# Fitting a nanobody to a helical surface on an ArsR family regulator

A surface made largely of helices, with small alanines beside bulky nonpolar residues and charged groups nearby, poses a problem of fit. A binder has to cover the greasy parts without crowding them or stranding polar atoms away from water. The target here was such a surface on an ArsR family transcriptional regulator from Ralstonia syzygii. All structures and outcomes below were computed, and none was tested in the laboratory.

Target sequence: MPENLRAARLCHDHLAGQLGTDVSARLLERGWIVRHDDAHTAYDVTAAGERAFAVIGIDVTALRGARRRFAYGCMDWSERRPHLAGALGAALAERCLALGWLARQKHSRALTLTDAGVAGLRAWLVSE

Starting nanobody: EVQLVESGGGLVQAGGSLRLSCVASGITIRNIMMAWYRQPPGNERDWVATIFRSVIEYADSVKGRFTVSRDNAKNTLYLQMNSLEPEDTATYYCWDPRHEIWGQGTLVTVSS

In silico complex, binder last:
């Protein structure tokens, strides 16, 4: 797999690659998403997670009412770790693009993490 | 309705300083993510800085020269710009990503 696709890409409509799996791991580490007890791949969002997602304009309550599966771990082929998929994963990818944190590359599924995106993810997801 | 109003721009000589203000109404800026962007003449908007709670991040081109702060009592975001260079000439905007609202902008012109 080309290095730019491994670094960051869309898998269908959600974040994949090194970035997507790192983001997913950090969301779990922060306790914003948690594994659902009755399905080992399904995720739920905690009260802290709902507040955190709202910061970047994601309405978790609305996503729970959507017809598609809410949130789950999708195994990332190149990283061999899960990335966040489902309605929540798609909303996260869409918000990162809309915020200018990520940019599409021409004729590719690869994504560029912009300077604004490094700063935004650090401030939102990494910092206490 | 939510509004952001930038002010404090003007003409300044290279090496000079300016402080920009962004007064918010219709929202409380305490604990939300806010950003400064700038648009040089004839160019796209460039990211300058982001603030969320106590965390502030800067673009490499302004780090060490620009400082973001806020006054929650005045519901105002500030950008202190020191050691200004001609390349800092731009219209400066504050940005509320959650509401996707830009201010009207304030022009900063740095002469050599």
């Amino acid at each position: 797999m080309p290095e730019n696709l491994r670094a960051a890409r869309l898998c269908h409509d959600h974040l994949a690659g090194q970035l997507g799996t790192d983001v997913s791991a950090r969301l779990l580490e922060r306790g914003w998403i948690v594994r659902h007890d009755d399905a080992h791949t399904a995720y739920d969002v905690t009260a802290a997670g709902e507040r955190a997602f709202a910061v970047i304009g994601i309405d978790v309550t609305a996503l729970r009412g959507a017809r598609r599966r809410f949130a789950y771990g999708c195994m990332d082929w190149s990283e061999r770790r899960p990335h966040l998929a489902g309605a929540l994963g798609a909303a996260l990818a869409e918000r990162c693009l809309a915020l200018g944190w990520l940019a599409r590359q021409k004729h590719s599924r690869a994504l560029t993490l912009t300077d604004a995106g490094v700063a935004g993810l650090r401030a939102w997801l990494v910092s206490e | 309705e939510v509004q952001l109003v930038e002010s404090g721009g003007g003409l300044v000589q290279a090496g000079g300083s300016l402080r920009l203000s962004c007064v918010a109404s219709g929202i409380t800026i305490r604990n939300i993510m806010m950003a400064w962007y700038r648009q040089p003449p004839g160019n796209e908007r460039d990211w300058v800085a982001t603030i969320f709670r106590s965390v502030i991040e800067y673009a490499d081109s302004v780090k060490g020269r620009f400082t973001v702060s806020r006054d929650n009592a005045k519901n105002t975001l500030y950008l202190q710009m020191n050691s200004l260079e001609p390349e800092d000439t731009a219209t400066y905007y504050c940005w509320d990503p959650r509401h996707e609202i830009w201010g009207q902008g304030t022009l900063v012109t740095v002469s050599s």

Numbering runs sequentially along each chain, without an antibody scheme. Each design was made from the best one so far, called the template, and compared with it.

## The contact loops around target W124 and A54

The M33I mutation in the binder's CDR1 lowered predicted affinity. Methionine had packed against target W101 and W124, whereas the isoleucine design could not be placed reliably on the target. A shorter, branched side chain may have been unable to follow methionine's path between the rings.

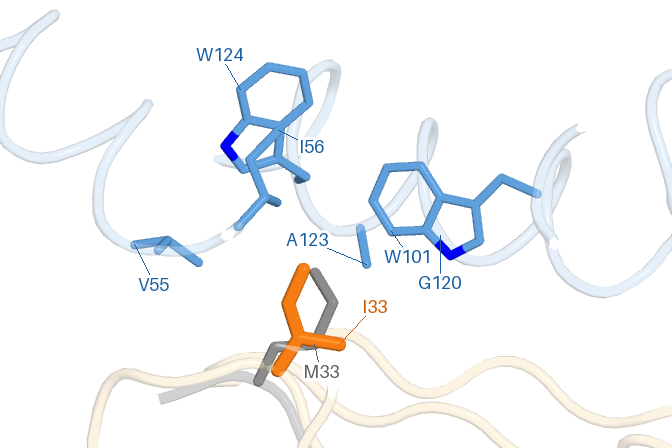
M33I near target W101 and W124, with the old side chain in gray, the new one in orange and target residues in blue. Throughout, dashed lines are the polar contacts of just the one model drawn; a bond that most other predictions lack is treated as absent in the text.

Combining F52L and S54R in CDR2 left predicted binding unchanged, so the template stayed. Leucine touched target V55, A123 and W124 just as phenylalanine had, and neither residue at binder position 54 made a lasting contact. This suggested that the patch could accept a nonpolar side chain without a ring.

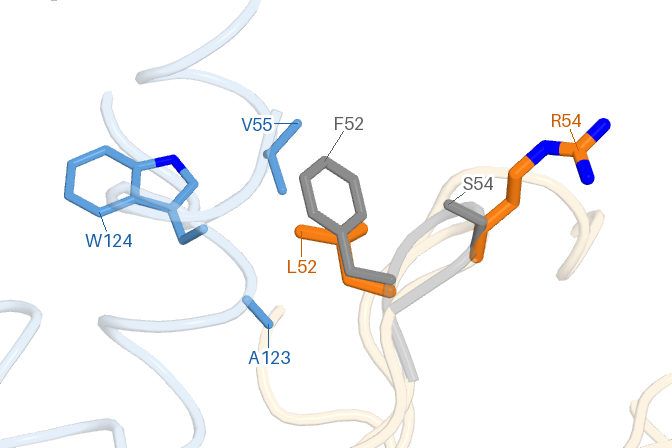
F52L and S54R, shown with target V55, A123 and W124.

With R98W in CDR3, predicted affinity was far lower. Arginine had only grazed target A54, V55 and G57, and tryptophan left the docking uncertain. A rigid ring system probably fitted poorly where a flexible chain could bend away.

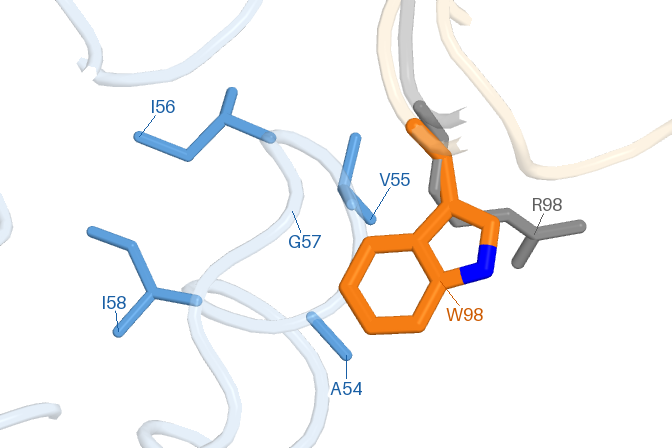
R98W beside the target stretch from A54 to I58.

Predicted binding was reduced by V55F in CDR2. The binder's valine had rested on target A123, and no dependable complex emerged with phenylalanine, perhaps because there was too little room against that helix.

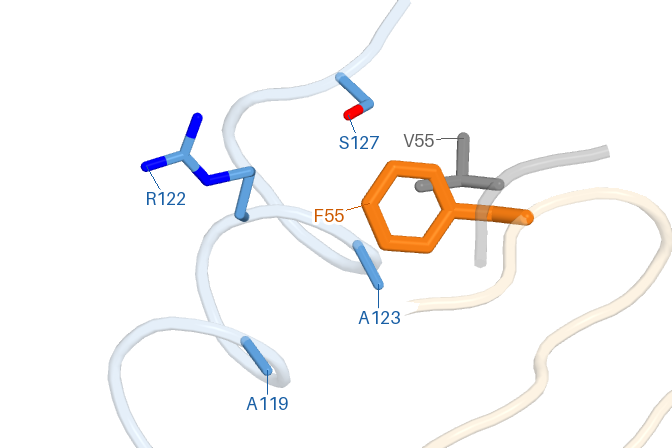
V55F with target A119, R122, A123 and S127.

M33F gave lower predicted affinity. Methionine's packing on target W101 and W124 again gave way to an uncertain placement. Since both branched and aromatic replacements fared worse, a slender, flexible shape seemed to matter beyond hydrophobicity alone.

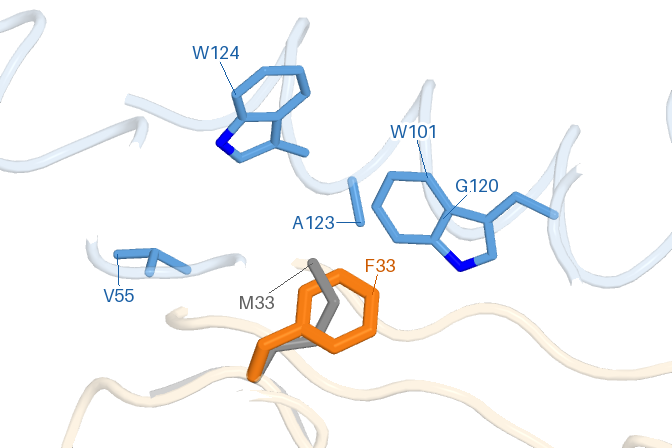
M33F among target V55, W101, A123 and W124.

## The rim and the edge near target A54

N31R in CDR1, together with S54R, improved predicted binding, and this design became the template. Neither position held a steady contact before or after, although binder R98 gained a hydrogen bond to the backbone of target A54. The added positive charge or a shift in the loops might have helped, but neither mutation was tested alone.

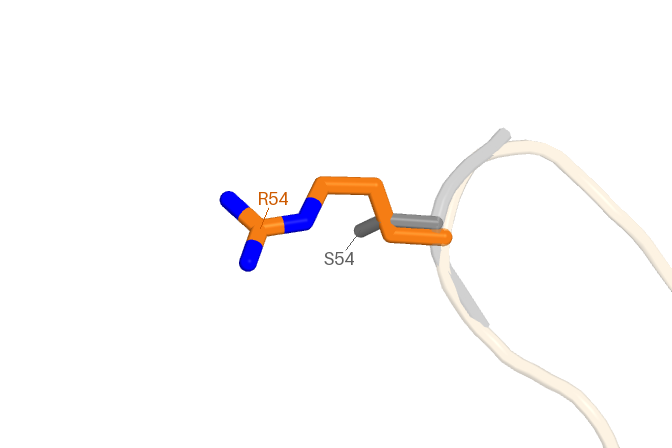
S54R, with no target residue close enough to be drawn.

Predicted affinity was higher with R98K, which was carried forward. Lysine packed against target A54 in place of arginine's hydrogen bond to that residue's backbone. It kept the positive charge with a smaller tip, which may have suited this edge better despite the lost bond.

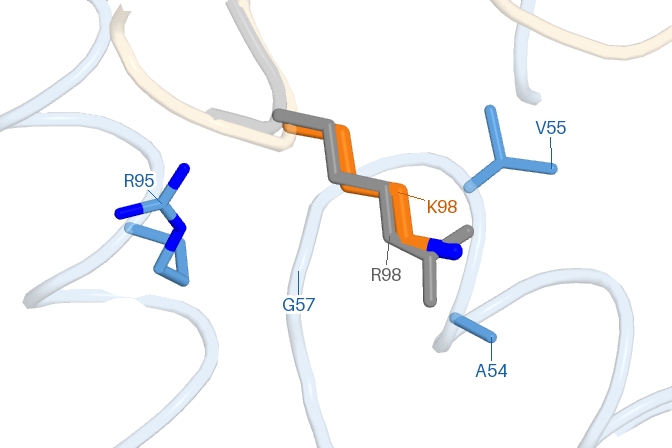
R98K with target A54, V55, G57 and R95.

Pairing F52L with K98S greatly reduced predicted binding. Leucine again kept the contacts with target V55, A123 and W124, and binder E57 gained packing on target R122. Serine, however, only brushed target A54 through G57, where lysine had packed on A54. Losing lysine's length and charge was the likelier cause, given that F52L had been tolerated in another pairing, but this design did not separate the mutations.

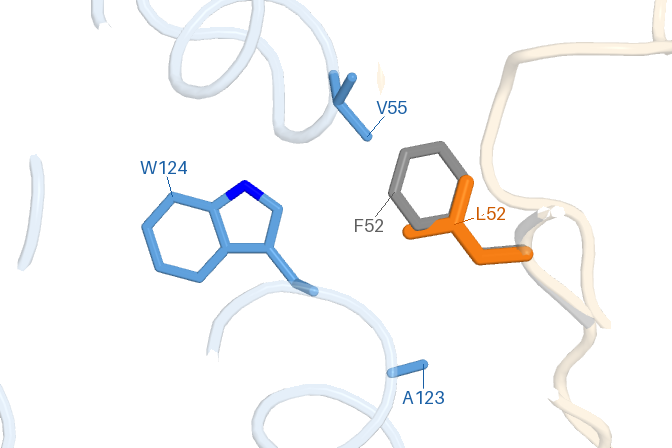
F52L against target V55, A123 and W124.

## The target's S127 side and the CDR3 face

V55T raised predicted affinity and joined the template. The binder's valine had by then been touching target A123 and S127. Threonine kept that packing and added a hydrogen bond to S127. Being close to valine in shape, it plausibly supplied a hydroxyl partner without needing more space.

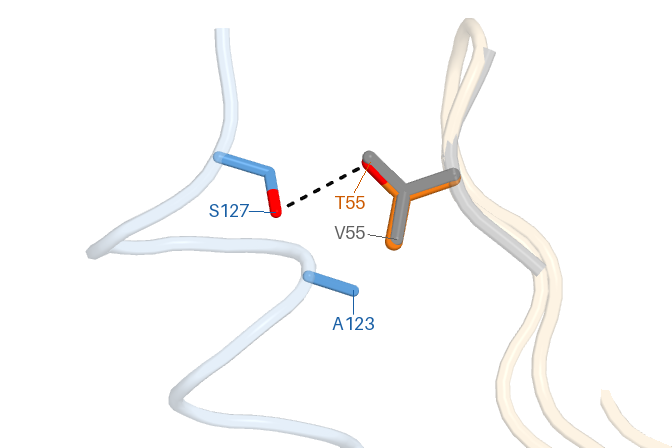
V55T next to target A123 and S127.

For P97N in CDR3, predicted binding was reduced. Asparagine preserved proline's backbone hydrogen bond to target R95 and added packing on target L99, while binder E100 gained packing on R95. The extra contacts did not explain the drop. One possibility was the cost of placing a polar amide against leucine.

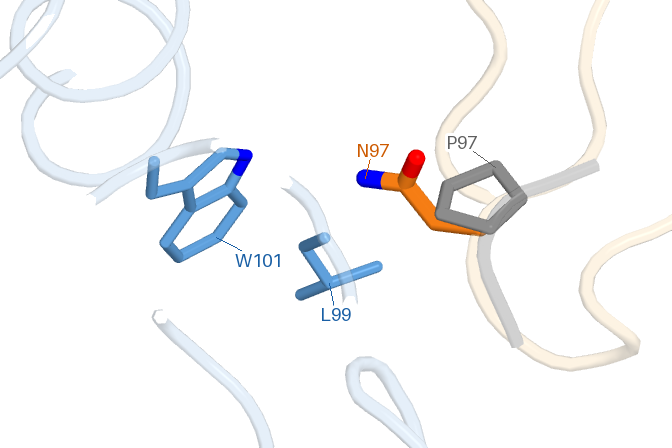
P97N near target L99 and W101.

K98Y made predicted affinity much lower. Lysine's contact with target A54 was replaced by a complex too uncertain to interpret. Together with the tryptophan result, this suggested that the edge had little tolerance for aromatic bulk, loss of positive charge, or both.

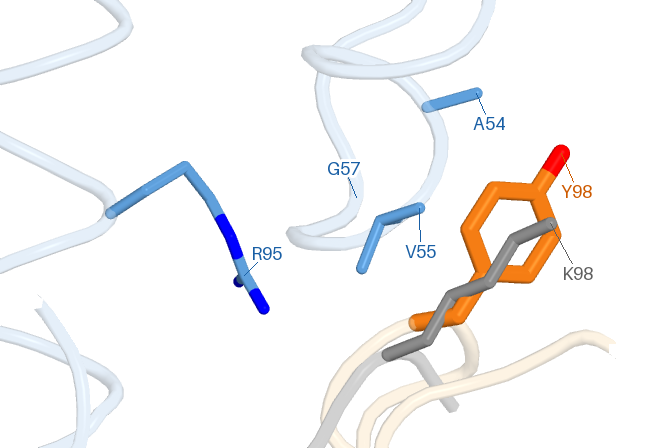
K98Y with target A54, V55, G57 and R95.

Predicted binding improved with P97V, making this the new template. Valine kept the backbone hydrogen bond to target R95 and packed on target L99, as asparagine had, but with a nonpolar surface that presumably suited leucine better.

The rest of the interface also shifted. Binder M33 gained target V55 and A123, and binder R53 reached target E128. Meanwhile binder F52 lost target W124, and binder T55 lost both its packing and its hydrogen bond with target S127. The benefit may therefore have come partly from reseating the nanobody.

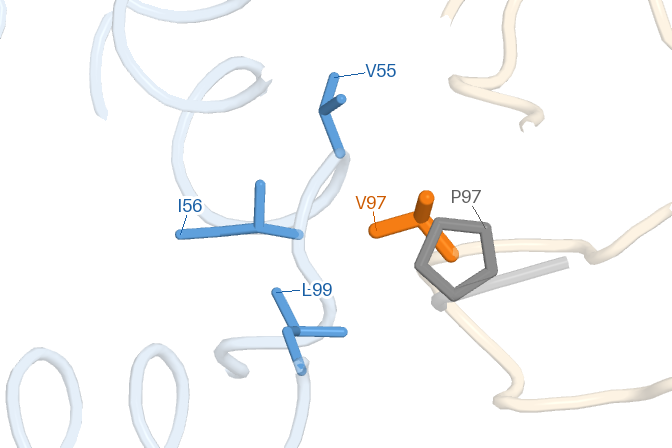
P97V with target V55, I56 and L99.

## CDR2 along the target's A123 helix

The reverse mutation T55V left predicted affinity essentially unchanged, and threonine was retained. Threonine had been touching only target A123, while valine touched A123 and S127. With the hydrogen bond already gone from this template, the hydroxyl apparently had no advantage left to lose.

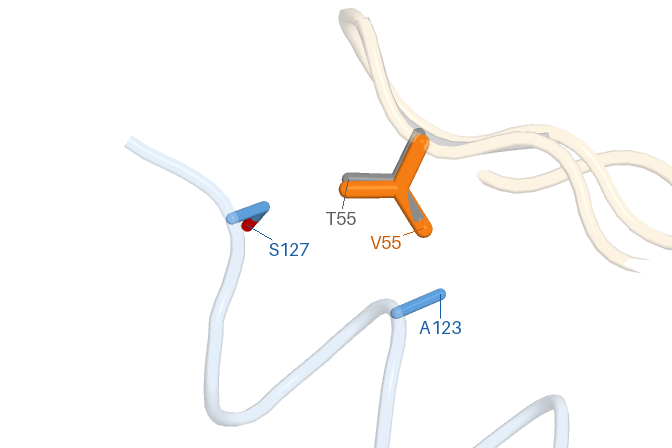
T55V beside target A123 and S127.

F52N reduced predicted binding. Phenylalanine had packed on target V55 and A123. Asparagine kept A123 and formed hydrogen bonds to its backbone and to target S127, but lost target V55. Binder M33 also gave up target A123 and W124 while gaining G120. The new polar bonds seemed a poor trade for nonpolar coverage, which leucine had preserved.

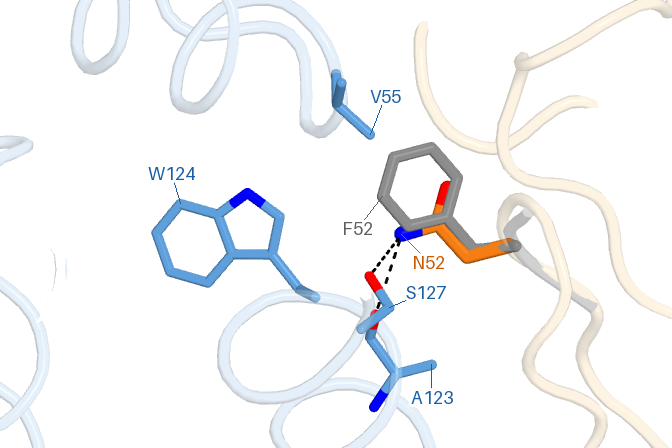
F52N with target V55, A123, W124 and S127.

## The base of CDR3 and the outer part of CDR1

Predicted affinity was lower with W95V. The binder's tryptophan had packed on target L99, and valine made no sustained contact, probably because it was too short. Binder M33 lost target A123, and binder R53 lost its packing and backbone hydrogen bond with target E128. Binder F52 regained target W124 and binder T55 recovered its contacts with target S127, but these evidently did not compensate.

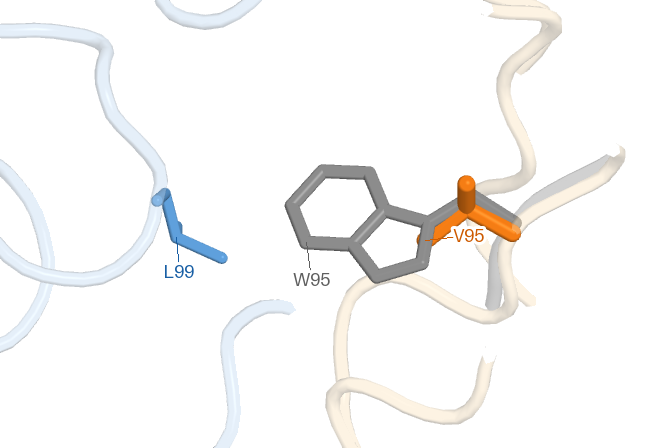
W95V near target L99.

T28I in CDR1 made no real difference to predicted binding and was not kept. Neither threonine nor isoleucine engaged the target steadily, so the added nonpolar surface appeared to have nothing to cover.

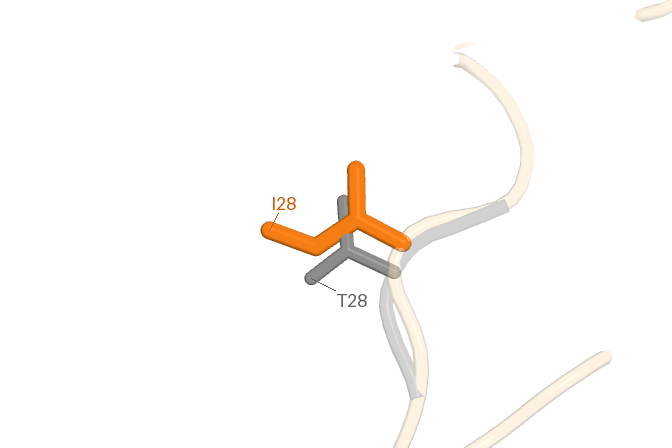
T28I, with no target residue near enough to be shown.

## What this surface asks of a binder

The best design overall carried N31R, S54R, V55T, P97V and R98K. Its predicted affinity was far higher than that of the starting nanobody, and its interface was modelled with confidence.

Final nanobody: EVQLVESGGGLVQAGGSLRLSCVASGITIRRIMMAWYRQPPGNERDWVATIFRRTIEYADSVKGRFTVSRDNAKNTLYLQMNSLEPEDTATYYCWDVKHEIWGQGTLVTVSS

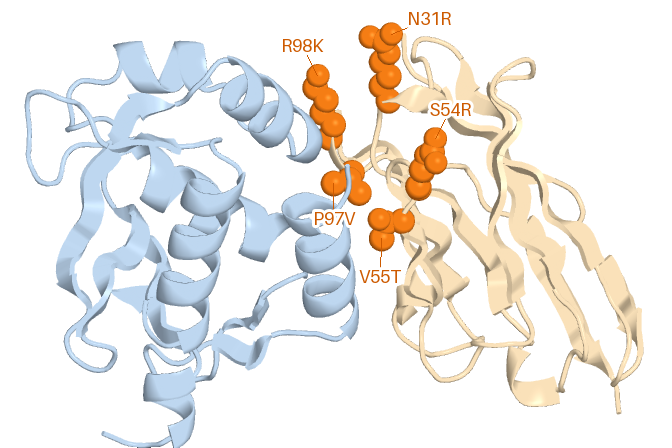
The whole final complex, with the target in pale blue, the binder in pale orange and side chains that differ from the start as orange spheres.

The predictions favored a closely fitted nonpolar center. At binder position 33, that meant flexible methionine against target V55, W101, A123 and W124. Position 52 needed nonpolar coverage of target V55 and A123, and position 55 a compact threonine or valine on A123. Target L99 was best served by a large W95 and a small, nonpolar V97 on the binder.

Around the center, lysine was preferred at binder position 98. In the final model, both it and V97 made backbone hydrogen bonds to target R95. Binder E100 and E57 formed salt bridges with target R95 and R122, respectively, binder R53 held target E128, and framework W47 lay on target D115, A116 and A119. Those four binder residues were never varied, so their importance remained untested. The arginines at binder positions 31 and 54 were favored as a pair, without steady contacts.

The predictions argued against aromatic rings at binder positions 33, 55 and 98, isoleucine at 33, asparagine at 52 or 97, and shrinking 95 to valine. Matching each side chain's shape and polarity to its patch appeared to count for more than adding hydrogen bonds.